The target was the preprotein translocase subunit SecB, from Pasteurellaceae.

Target sequence: MSKLHPIQLEEILVEELELKIRDIKKAREEDITSEFSLKTGHSNYNSESKVLYVGVIGEINADSDNAPVYLKVKLHGVFSVGENFPSEFVNDWAEKNAPLILVPFVRENIYSLASRAKVNTIVPLFTLPSIRKV

Starting minibinder: SIELKLLEGLNAKNLAEAFPQFKMADPSISEVKFIKSKRKDGSWKLKVKLYDKDGELLGEFEASN

Here is the predicted structure of the unmutated complex.
Amino acid sequence: MSKLHPIQLEEILVEELELKIRDIKKAREEDITSEFSLKTGHSNYNSESKVLYVGVIGEINADSDNAPVYLKVKLHGVFSVGENFPSEFVNDWAEKNAPLILVPFVRENIYSLASRAKVNTIVPLFTLPSIRKV
Amino acid sequence: SIELKLLEGLNAKNLAEAFPQFKMADPSISEVKFIKSKRKDGSWKLKVKLYDKDGELLGEFEASN
């Protein structure tokens, strides 16, 4: 029998949902997304409370005031940390693993908002090229 | 310093699959921005920009369908 992972997602809280339609006719056209961003962050882990907070923000057309649609979803997850997980590794886990758990919820909320406005937000599949170092 | 691995081996078909893999490759990445545009021949171009928590550009690259 498999054991549960010592860090568990206890709650997902919606902090912000925003949908702006600037041009109803253009918003109904195919492919109104010109940009999409995801941003993550997390609290410093408090070993006394054994709770970690992780936030994810998804935005569509954030830098385009002329876009027919703007969407924003801001969520955070509340994670409990079990006693057998070393507390010095919790922040590293939050940076590396929490996005794997939370990003799908951001996507679902974006889809839900887009569906309410009958807006097409599908991003085409792409083959990713080599990354240029900074 | 940042060392990003070659992405040809990434099985990233959409943003939800790509972002966690970027974070695993470089935890300092706090924001990923996908910018989509259409070429003259009707094909799509996707530019990807990576930022840290302070808004500093860490890297960018392009993809196409």
């Amino acid at each position: 029998m498999s054991k549960l992972h010592p860090i568990q997602l206890e709650e997902i809280l919606v902090e912000e949902l925003e949908l702006k339609i600037r041009d109803i006719k253009k918003a109904r056209e195919e492919d109104i997304t010109s940009e999409f961003s995801l941003k993550t962050g997390h609290s410093n882990y408090n070993s006394e409370s054994k709770v970690l907070y992780v936030g994810v923000i998804g935005e569509i057309n954030a830098d385009s005031d002329n876009a027919p649609v703007y969407l924003k979803v801001k969520l955070h997850g509340v994670f409990s940390v079990g006693e057998n997980f070393p507390s010095e590794f919790v922040n590293d886990w939050a940076e590396k693993n929490a996005p794997l758990i939370l990003v799908p919820f951001v996507r679902e909320n974006i889809y839900s908002l887009a569906s309410r406005a009958k807006v097409n937000t599908i991003v085409p599949l792409f083959t990713l090229p080599s990354i240029r170092k900074v | 310093s940042i060392e990003l691995k070659l992405l040809e081996g990434l099985n990233a078909k959409n943003l939800a699959e790509a972002f966690p893999q970027f974070k695993m490759a470089d935890p300092s990445i706090s924001e990923v921005k996908f910018i989509k545009s259409k070429r003259k021949d009707g094909s799509w171009k996707l530019k990807v920009k990576l930022y840290d928590k302070d808004g500093e550009l860490l890297g960018e690259f392009e993809a196409s369908n």

Every structure and binding outcome here was computed, and none was measured in the laboratory.

We began with Pro20→Val, in the binder's second helix, and the modelled interaction got stronger. Both side chains rested against the target's Leu100, so the contacts did not explain the gain. Valine may have suited the helix better, since it has the backbone NH that proline lacks. This candidate became the current lead.

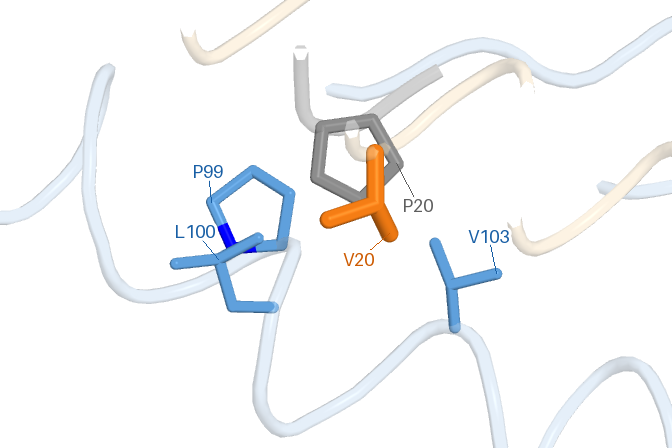
Pro20→Val, with the old side chain in gray, the new one in orange and the target's Pro99, Leu100 and Val103 in blue. These views use one predicted model apiece and draw its polar contacts as dashes; only those that persist from model to model count as bonds in the text.

Asn14→Asp, in a binder loop, left predicted affinity about the same. Asparagine already touched the target's Arg107, and aspartate added a salt bridge to it. Such pairs often give up much of their benefit in shedding water, which may have happened here. Asn14 stayed.

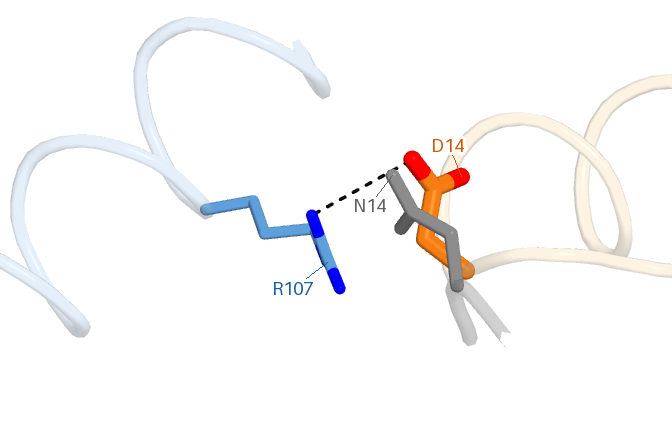
Asn14→Asp beside the target's Arg107.

With Ala16→Phe, in the second helix, the modelled interface improved greatly. Alanine had reached only the target's Arg107. As the pose shifted, the ring also met the target's Phe36, Leu38, Val103 and Ile110, apparently filling a hydrophobic pocket between a strand and a helix. We carried Phe16 forward.

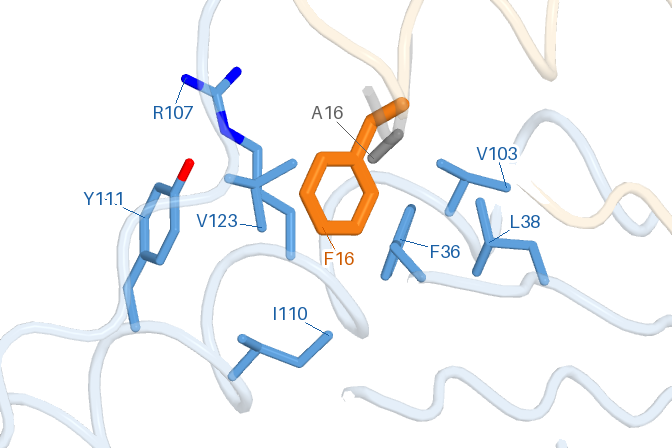
Ala16→Phe among the target's Phe36, Leu38, Val103, Arg107 and Ile110.

The next candidate, Pro27→Ser, was predicted to destabilize the complex. Either residue in this binder loop lay against the target's Lys96, so the contacts offered no clear reason. The current lead kept its proline.

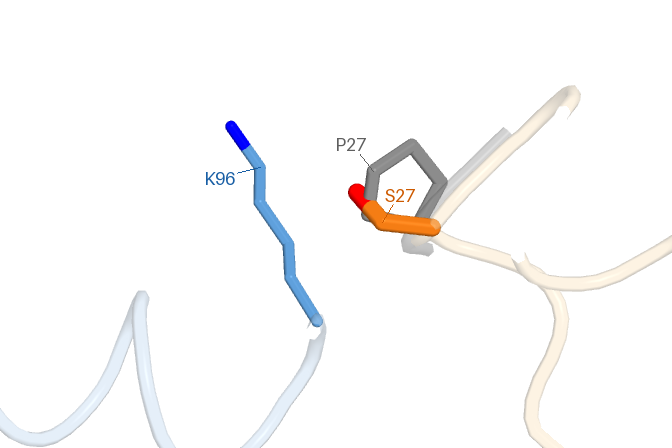
Pro27→Ser next to the target's Lys96.

For Gly9→Ala + Phe16→Ala, predicted affinity was much lower. Binder position 9, in the first helix, had no steady contact before or after. Position 16 withdrew from the pocket, retaining only the target's Arg107, and the pose shifted. Since this undid the earlier gain, losing the ring was the likely cause, and the pair was dropped.

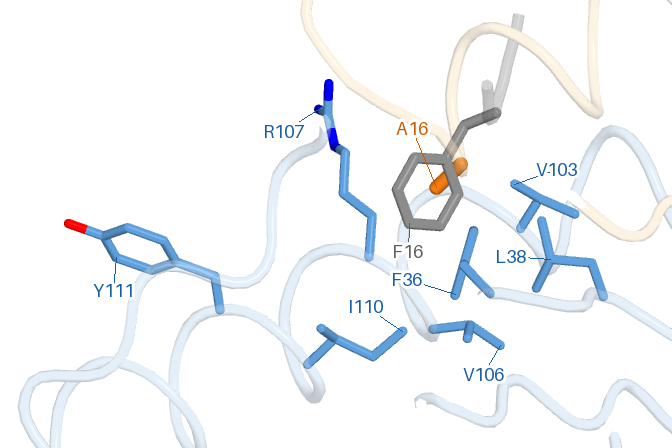
Phe16→Ala with the target's Phe36, Leu38, Val103, Arg107 and Ile110.

Lys23→Arg + Leu46→Met made the modelled interaction weaker. In the binder's second helix, arginine preserved lysine's hydrogen bond to the backbone of the target's Glu95, but leaned on the target's Thr40 instead of Leu100. On the binder's second strand, leucine had grazed the target's Leu128, whereas methionine met Phe126. Binder Leu10 also lost the target's Ile131. We could not separate the two mutations, and kept neither.

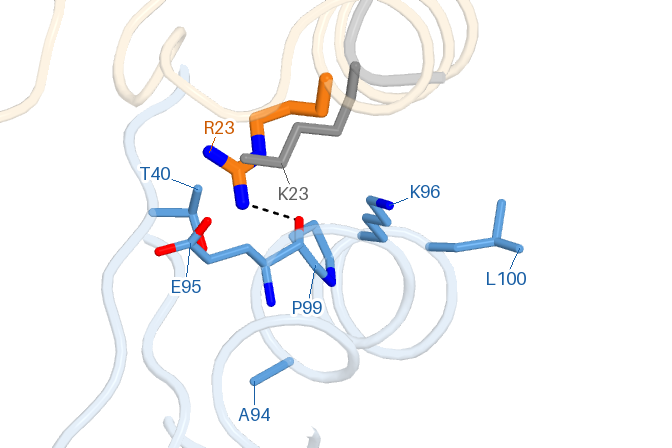
Lys23→Arg near the target's Thr40, Glu95 and Leu100.

Lys36→Ile, on the binder's first strand, made little difference to predicted affinity. The salt bridge to the target's Asp31 disappeared, while backbone pairing with the target's Ser34 survived. The pose shifted, and the binder's N-terminus paired with the target's C-terminal tail. Either the salt bridge mattered little or the new contacts offset its loss. The current lead stood.

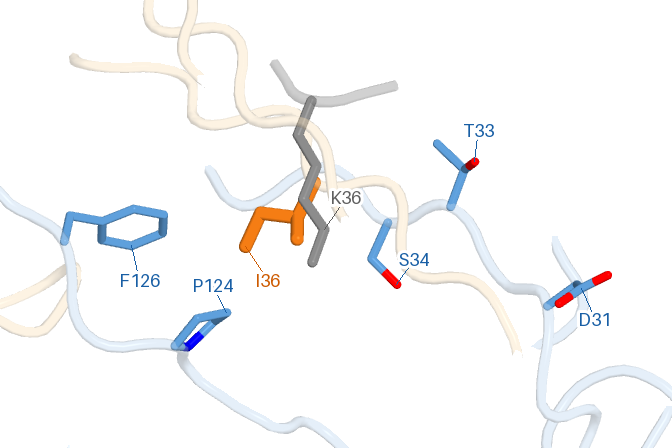
Lys36→Ile near the target's Asp31, Thr33 and Ser34.

After Leu4→Lys, the modelled interface was essentially unchanged. Neither side chain made steady contact from this spot in the binder's first helix, which probably explained why a charge was tolerated. The mutation was not kept.

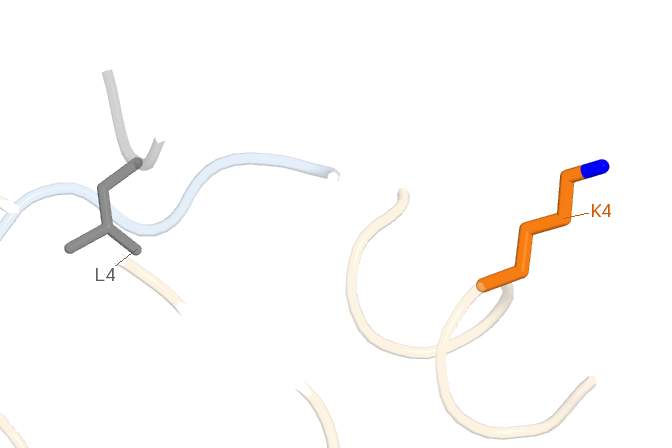
Leu4→Lys, with the old binder laid onto the new pose and no target residue near enough to draw.

Phe16→Lys was predicted to destabilize the complex severely. Lysine left the pocket that the ring had occupied and touched the target's Leu100 instead, while binder Phe19 lost the target's Val103. Lysine is long, but its charged tip is costly to bury, so length was apparently no substitute for hydrophobic bulk. Phe16 remained.

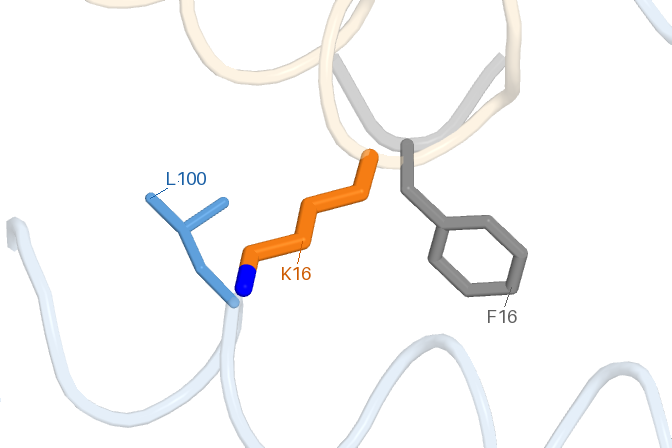
Phe16→Lys by the target's Leu100, with the old binder laid onto the new pose.

Predicted affinity held steady with Glu8→Tyr. This position in the binder's first helix formed no lasting contact with either side chain, suggesting that an aromatic ring needed a surface within reach to be useful. We stayed with the current lead.

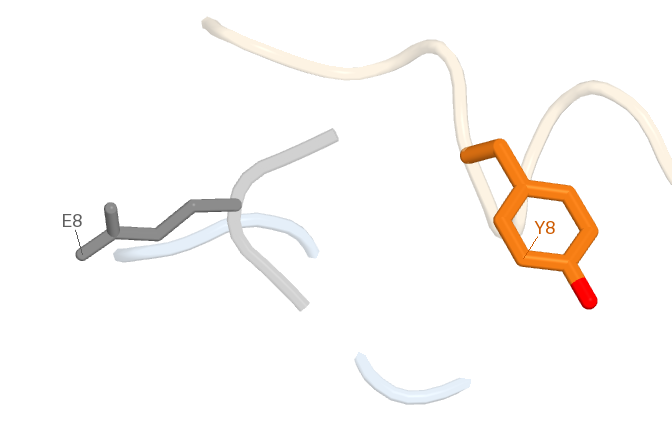
Glu8→Tyr, with the old binder laid onto the new pose and no target residue close enough to show.

With Met24→Gln + Lys36→Gln, the modelled interaction got stronger. In the binder's second helix, Gln24 settled against the target's Leu100, which methionine had only brushed. Binder Gln36 gave up the salt bridge to the target's Asp31, but kept backbone pairing with its Ser34, added another hydrogen bond to that serine and touched its Val123. Binder Phe16 also reached the target's Tyr111. Glutamine offers both an aliphatic stem and a hydrogen-bonding tip, which may have suited these sites, though neither mutation was tested alone. Both entered the current lead.

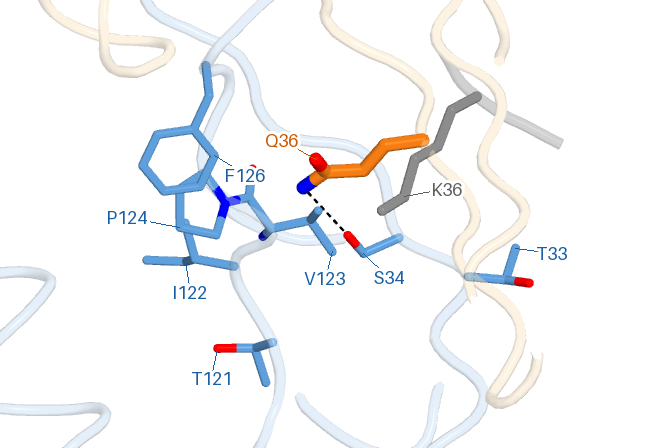
Lys36→Gln near the target's Thr33, Ser34 and Val123.

The modelled interface deteriorated sharply with Asn14→Tyr + Pro27→Glu, both in binder loops. Asn14 had by now formed a backbone hydrogen bond with the target's Leu125, and tyrosine merely lay against that residue. Glu27 still touched the target's Lys96, but brought a negative charge close to its Asp92. The lost bond, the repulsion or both could have been responsible, and the candidate was set aside.

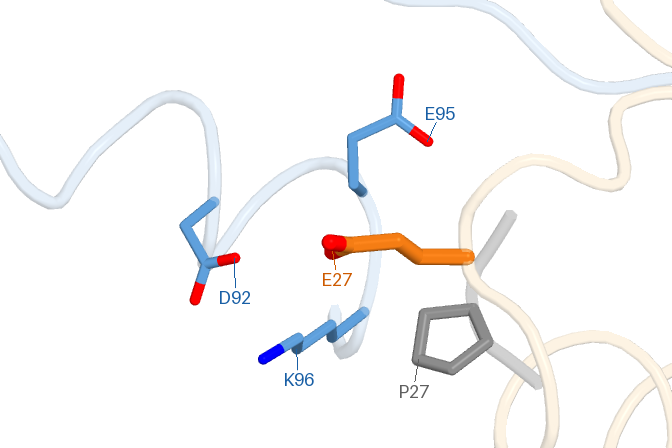
Pro27→Glu near the target's Asp92, Glu95 and Lys96.

Phe22→Ile + Ala63→Met gave higher predicted affinity. Binder position 22, in the second helix, had no steady contact with either side chain. On the binder's third strand, methionine met the target's Ile131, as alanine had, and may have covered it more fully. Nearby contacts rearranged, with binder Leu15 moving from the target's Leu125 to Phe126. The credit could not be divided, and the pair joined the current lead.

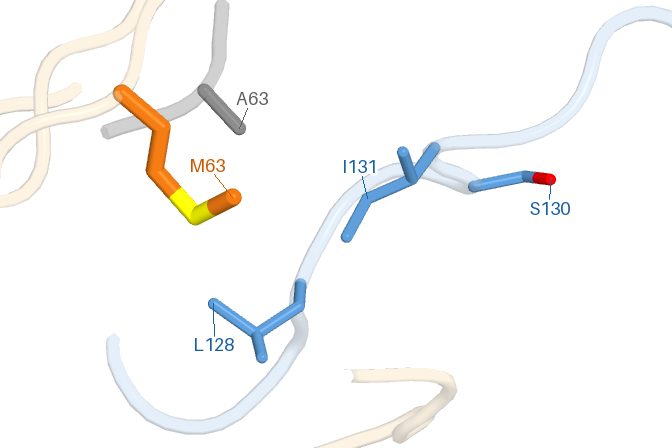
Ala63→Met beside the target's Leu128, Ser130 and Ile131.

Ser30→Leu neither strengthened nor weakened the modelled interaction appreciably. This residue on the binder's first strand held the target's Thr40 through a backbone hydrogen bond, which leucine made too. The side chain seemed to matter little, and serine stayed.

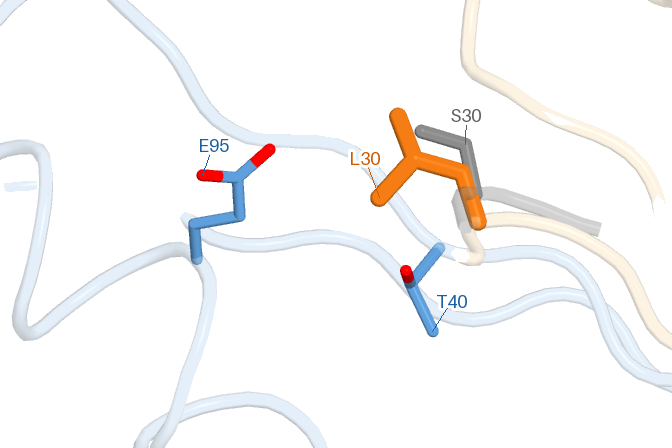
Ser30→Leu near the target's Thr40 and Glu95.

Predicted affinity was lower for Phe16→Gly + Val20→Thr. The binder's ring had been nestled among the target's Phe36, Leu38, Val103, Val106, Arg107, Ile110, Tyr111 and Phe126, whereas glycine scarcely reached Val103. Threonine retained the target's Leu100 but lost valine's contact with Val103. An emptied pocket fitted the earlier results at position 16, although the more polar threonine may have contributed. Neither mutation was kept.

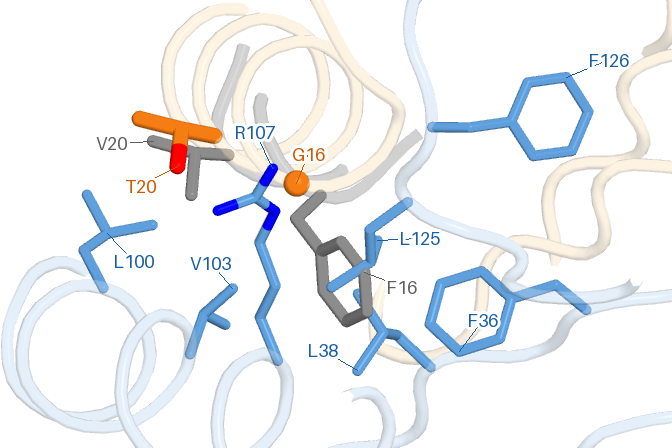
Phe16→Gly + Val20→Thr with the target's Phe36, Leu38, Leu100, Val103, Arg107 and Phe126.

Asn14→Asp + Gln21→Glu was predicted to destabilize the complex. Aspartate replaced light contacts around the target's Phe126 to Leu128 and again formed a salt bridge with its Arg107. Glu21, in the binder's second helix, skimmed the target's Leu128, where glutamine had made no steady contact. The pose shifted, binder Leu15 lost the target's Phe126, and binder Phe16 lost the target's Phe36. New backbone bonds to the target's tail apparently did not compensate. Asp14 alone had been neutral, but in an earlier design, so we could not single out Glu21. The current lead stood.

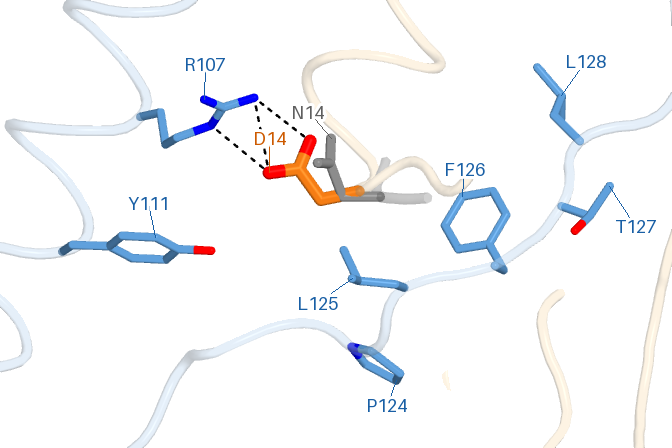
Asn14→Asp near the target's Arg107, Phe126, Thr127 and Leu128.

We then returned to Pro27→Ser, and this time predicted affinity hardly moved. Once again, both residues touched the target's Lys96. The contacts did not reveal why the earlier penalty had gone, but the effect may have depended on the rest of the binder. Proline was retained.

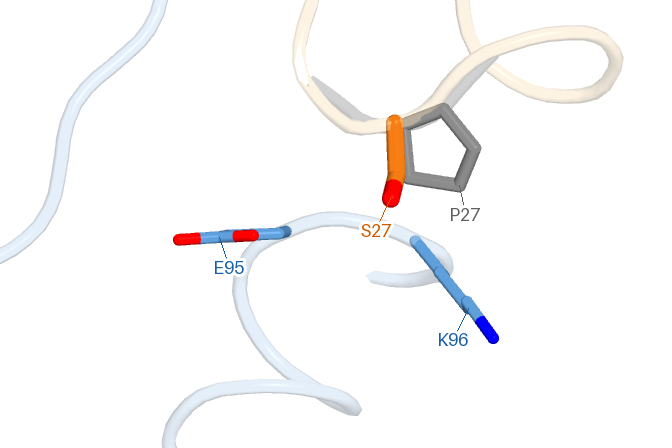
Pro27→Ser beside the target's Glu95 and Lys96.

With Gln21→Glu + Met63→Lys, the modelled interaction got much weaker. Binder Glu21 went from no steady contact to brushing the target's Ser130. Lys63 abandoned methionine's contact with the target's Ile131 and only grazed its Thr127. The pose shifted, and binder Trp44 lost the target's Pro129. A charge plausibly suited this nonpolar stretch poorly, though Glu21 had now appeared in both of these weaker pairings and might have shared the blame. We discarded the pair.

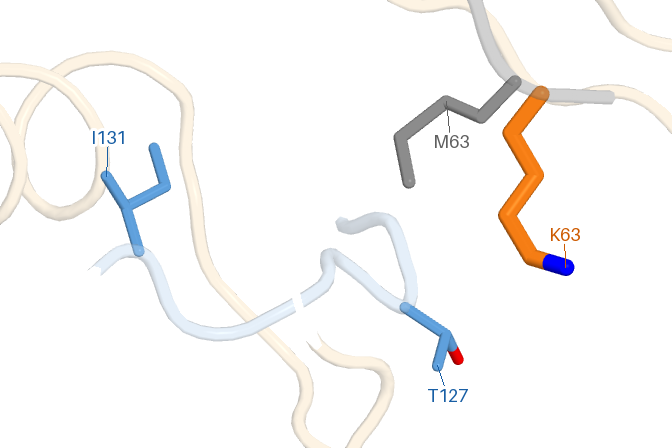
Met63→Lys near the target's Thr127 and Ile131.

Phe34→Met + Ser37→Phe, both on the binder's first strand, caused the modelled interface to deteriorate. Methionine maintained backbone pairing with the target's Phe36, but its side chain met the target's Phe126 instead of that ring. Phe37 touched the target's Thr33, just as serine had. A new salt bridge between binder Lys40 and the target's Glu30 did not rescue the candidate. Losing the aromatic contact was a possible cause, though it was not isolated, and neither mutation was kept.

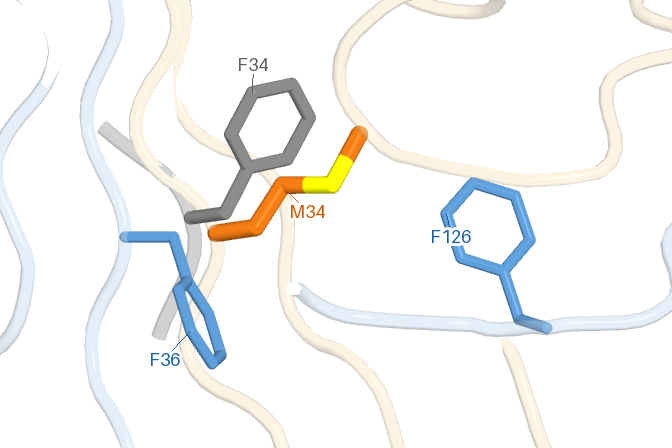
Phe34→Met with the target's Phe36 and Phe126.

The best design overall therefore carried Ala16→Phe + Pro20→Val + Phe22→Ile + Met24→Gln + Lys36→Gln + Ala63→Met. Its predicted affinity was much higher than that of the starting binder, and its interface was modelled with confidence.

Final minibinder: SIELKLLEGLNAKNLFEAFVQIKQADPSISEVKFIQSKRKDGSWKLKVKLYDKDGELLGEFEMSN

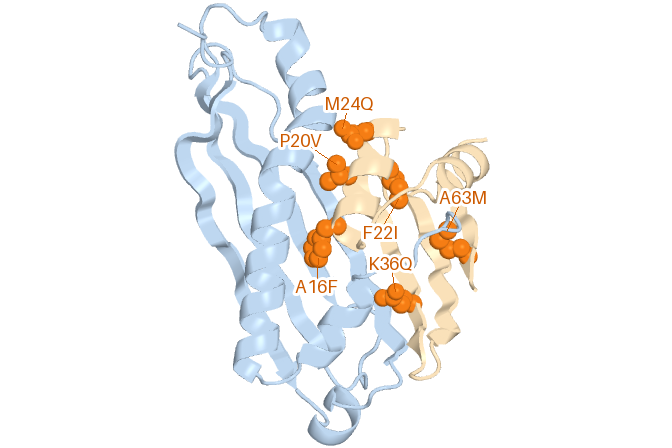
The whole final complex, with the target in pale blue, the binder in pale orange and the side chains that differ from the start as orange spheres.

So what did this target want? Above all, the predictions favored a large hydrophobic side chain at binder position 16, in the pocket around the target's Phe36, Leu38, Val103 and Ile110. Phenylalanine served well there, and every candidate that replaced it with alanine, glycine or lysine fared worse. Binder Leu15, Phe19 and Phe34 extended this nonpolar surface, while valine was preferred to proline at position 20, by the target's Leu100.

The favored design also paired its first strand with the target's, through backbone bonds from binder positions 30, 32, 34, 36 and 38. Binder Trp44, Leu46 and Met63 offered nonpolar side chains to the target's Pro129, Leu128 and Ile131. Binder Lys23 donated a hydrogen bond to the backbone of the target's Glu95, and glutamines at binder positions 24 and 36 were supported as a pair.

The predictions argued most clearly against emptying the pocket or putting a charge at position 16. More tentatively, because these mutations came in pairs, they disfavored lysine at binder position 63, glutamate at 21 or 27, tyrosine at 14 and losing the ring at 34. A salt bridge to the target's Arg107 brought no predicted gain, and neither did changes at binder positions 4 and 8, which made no steady contact with the target.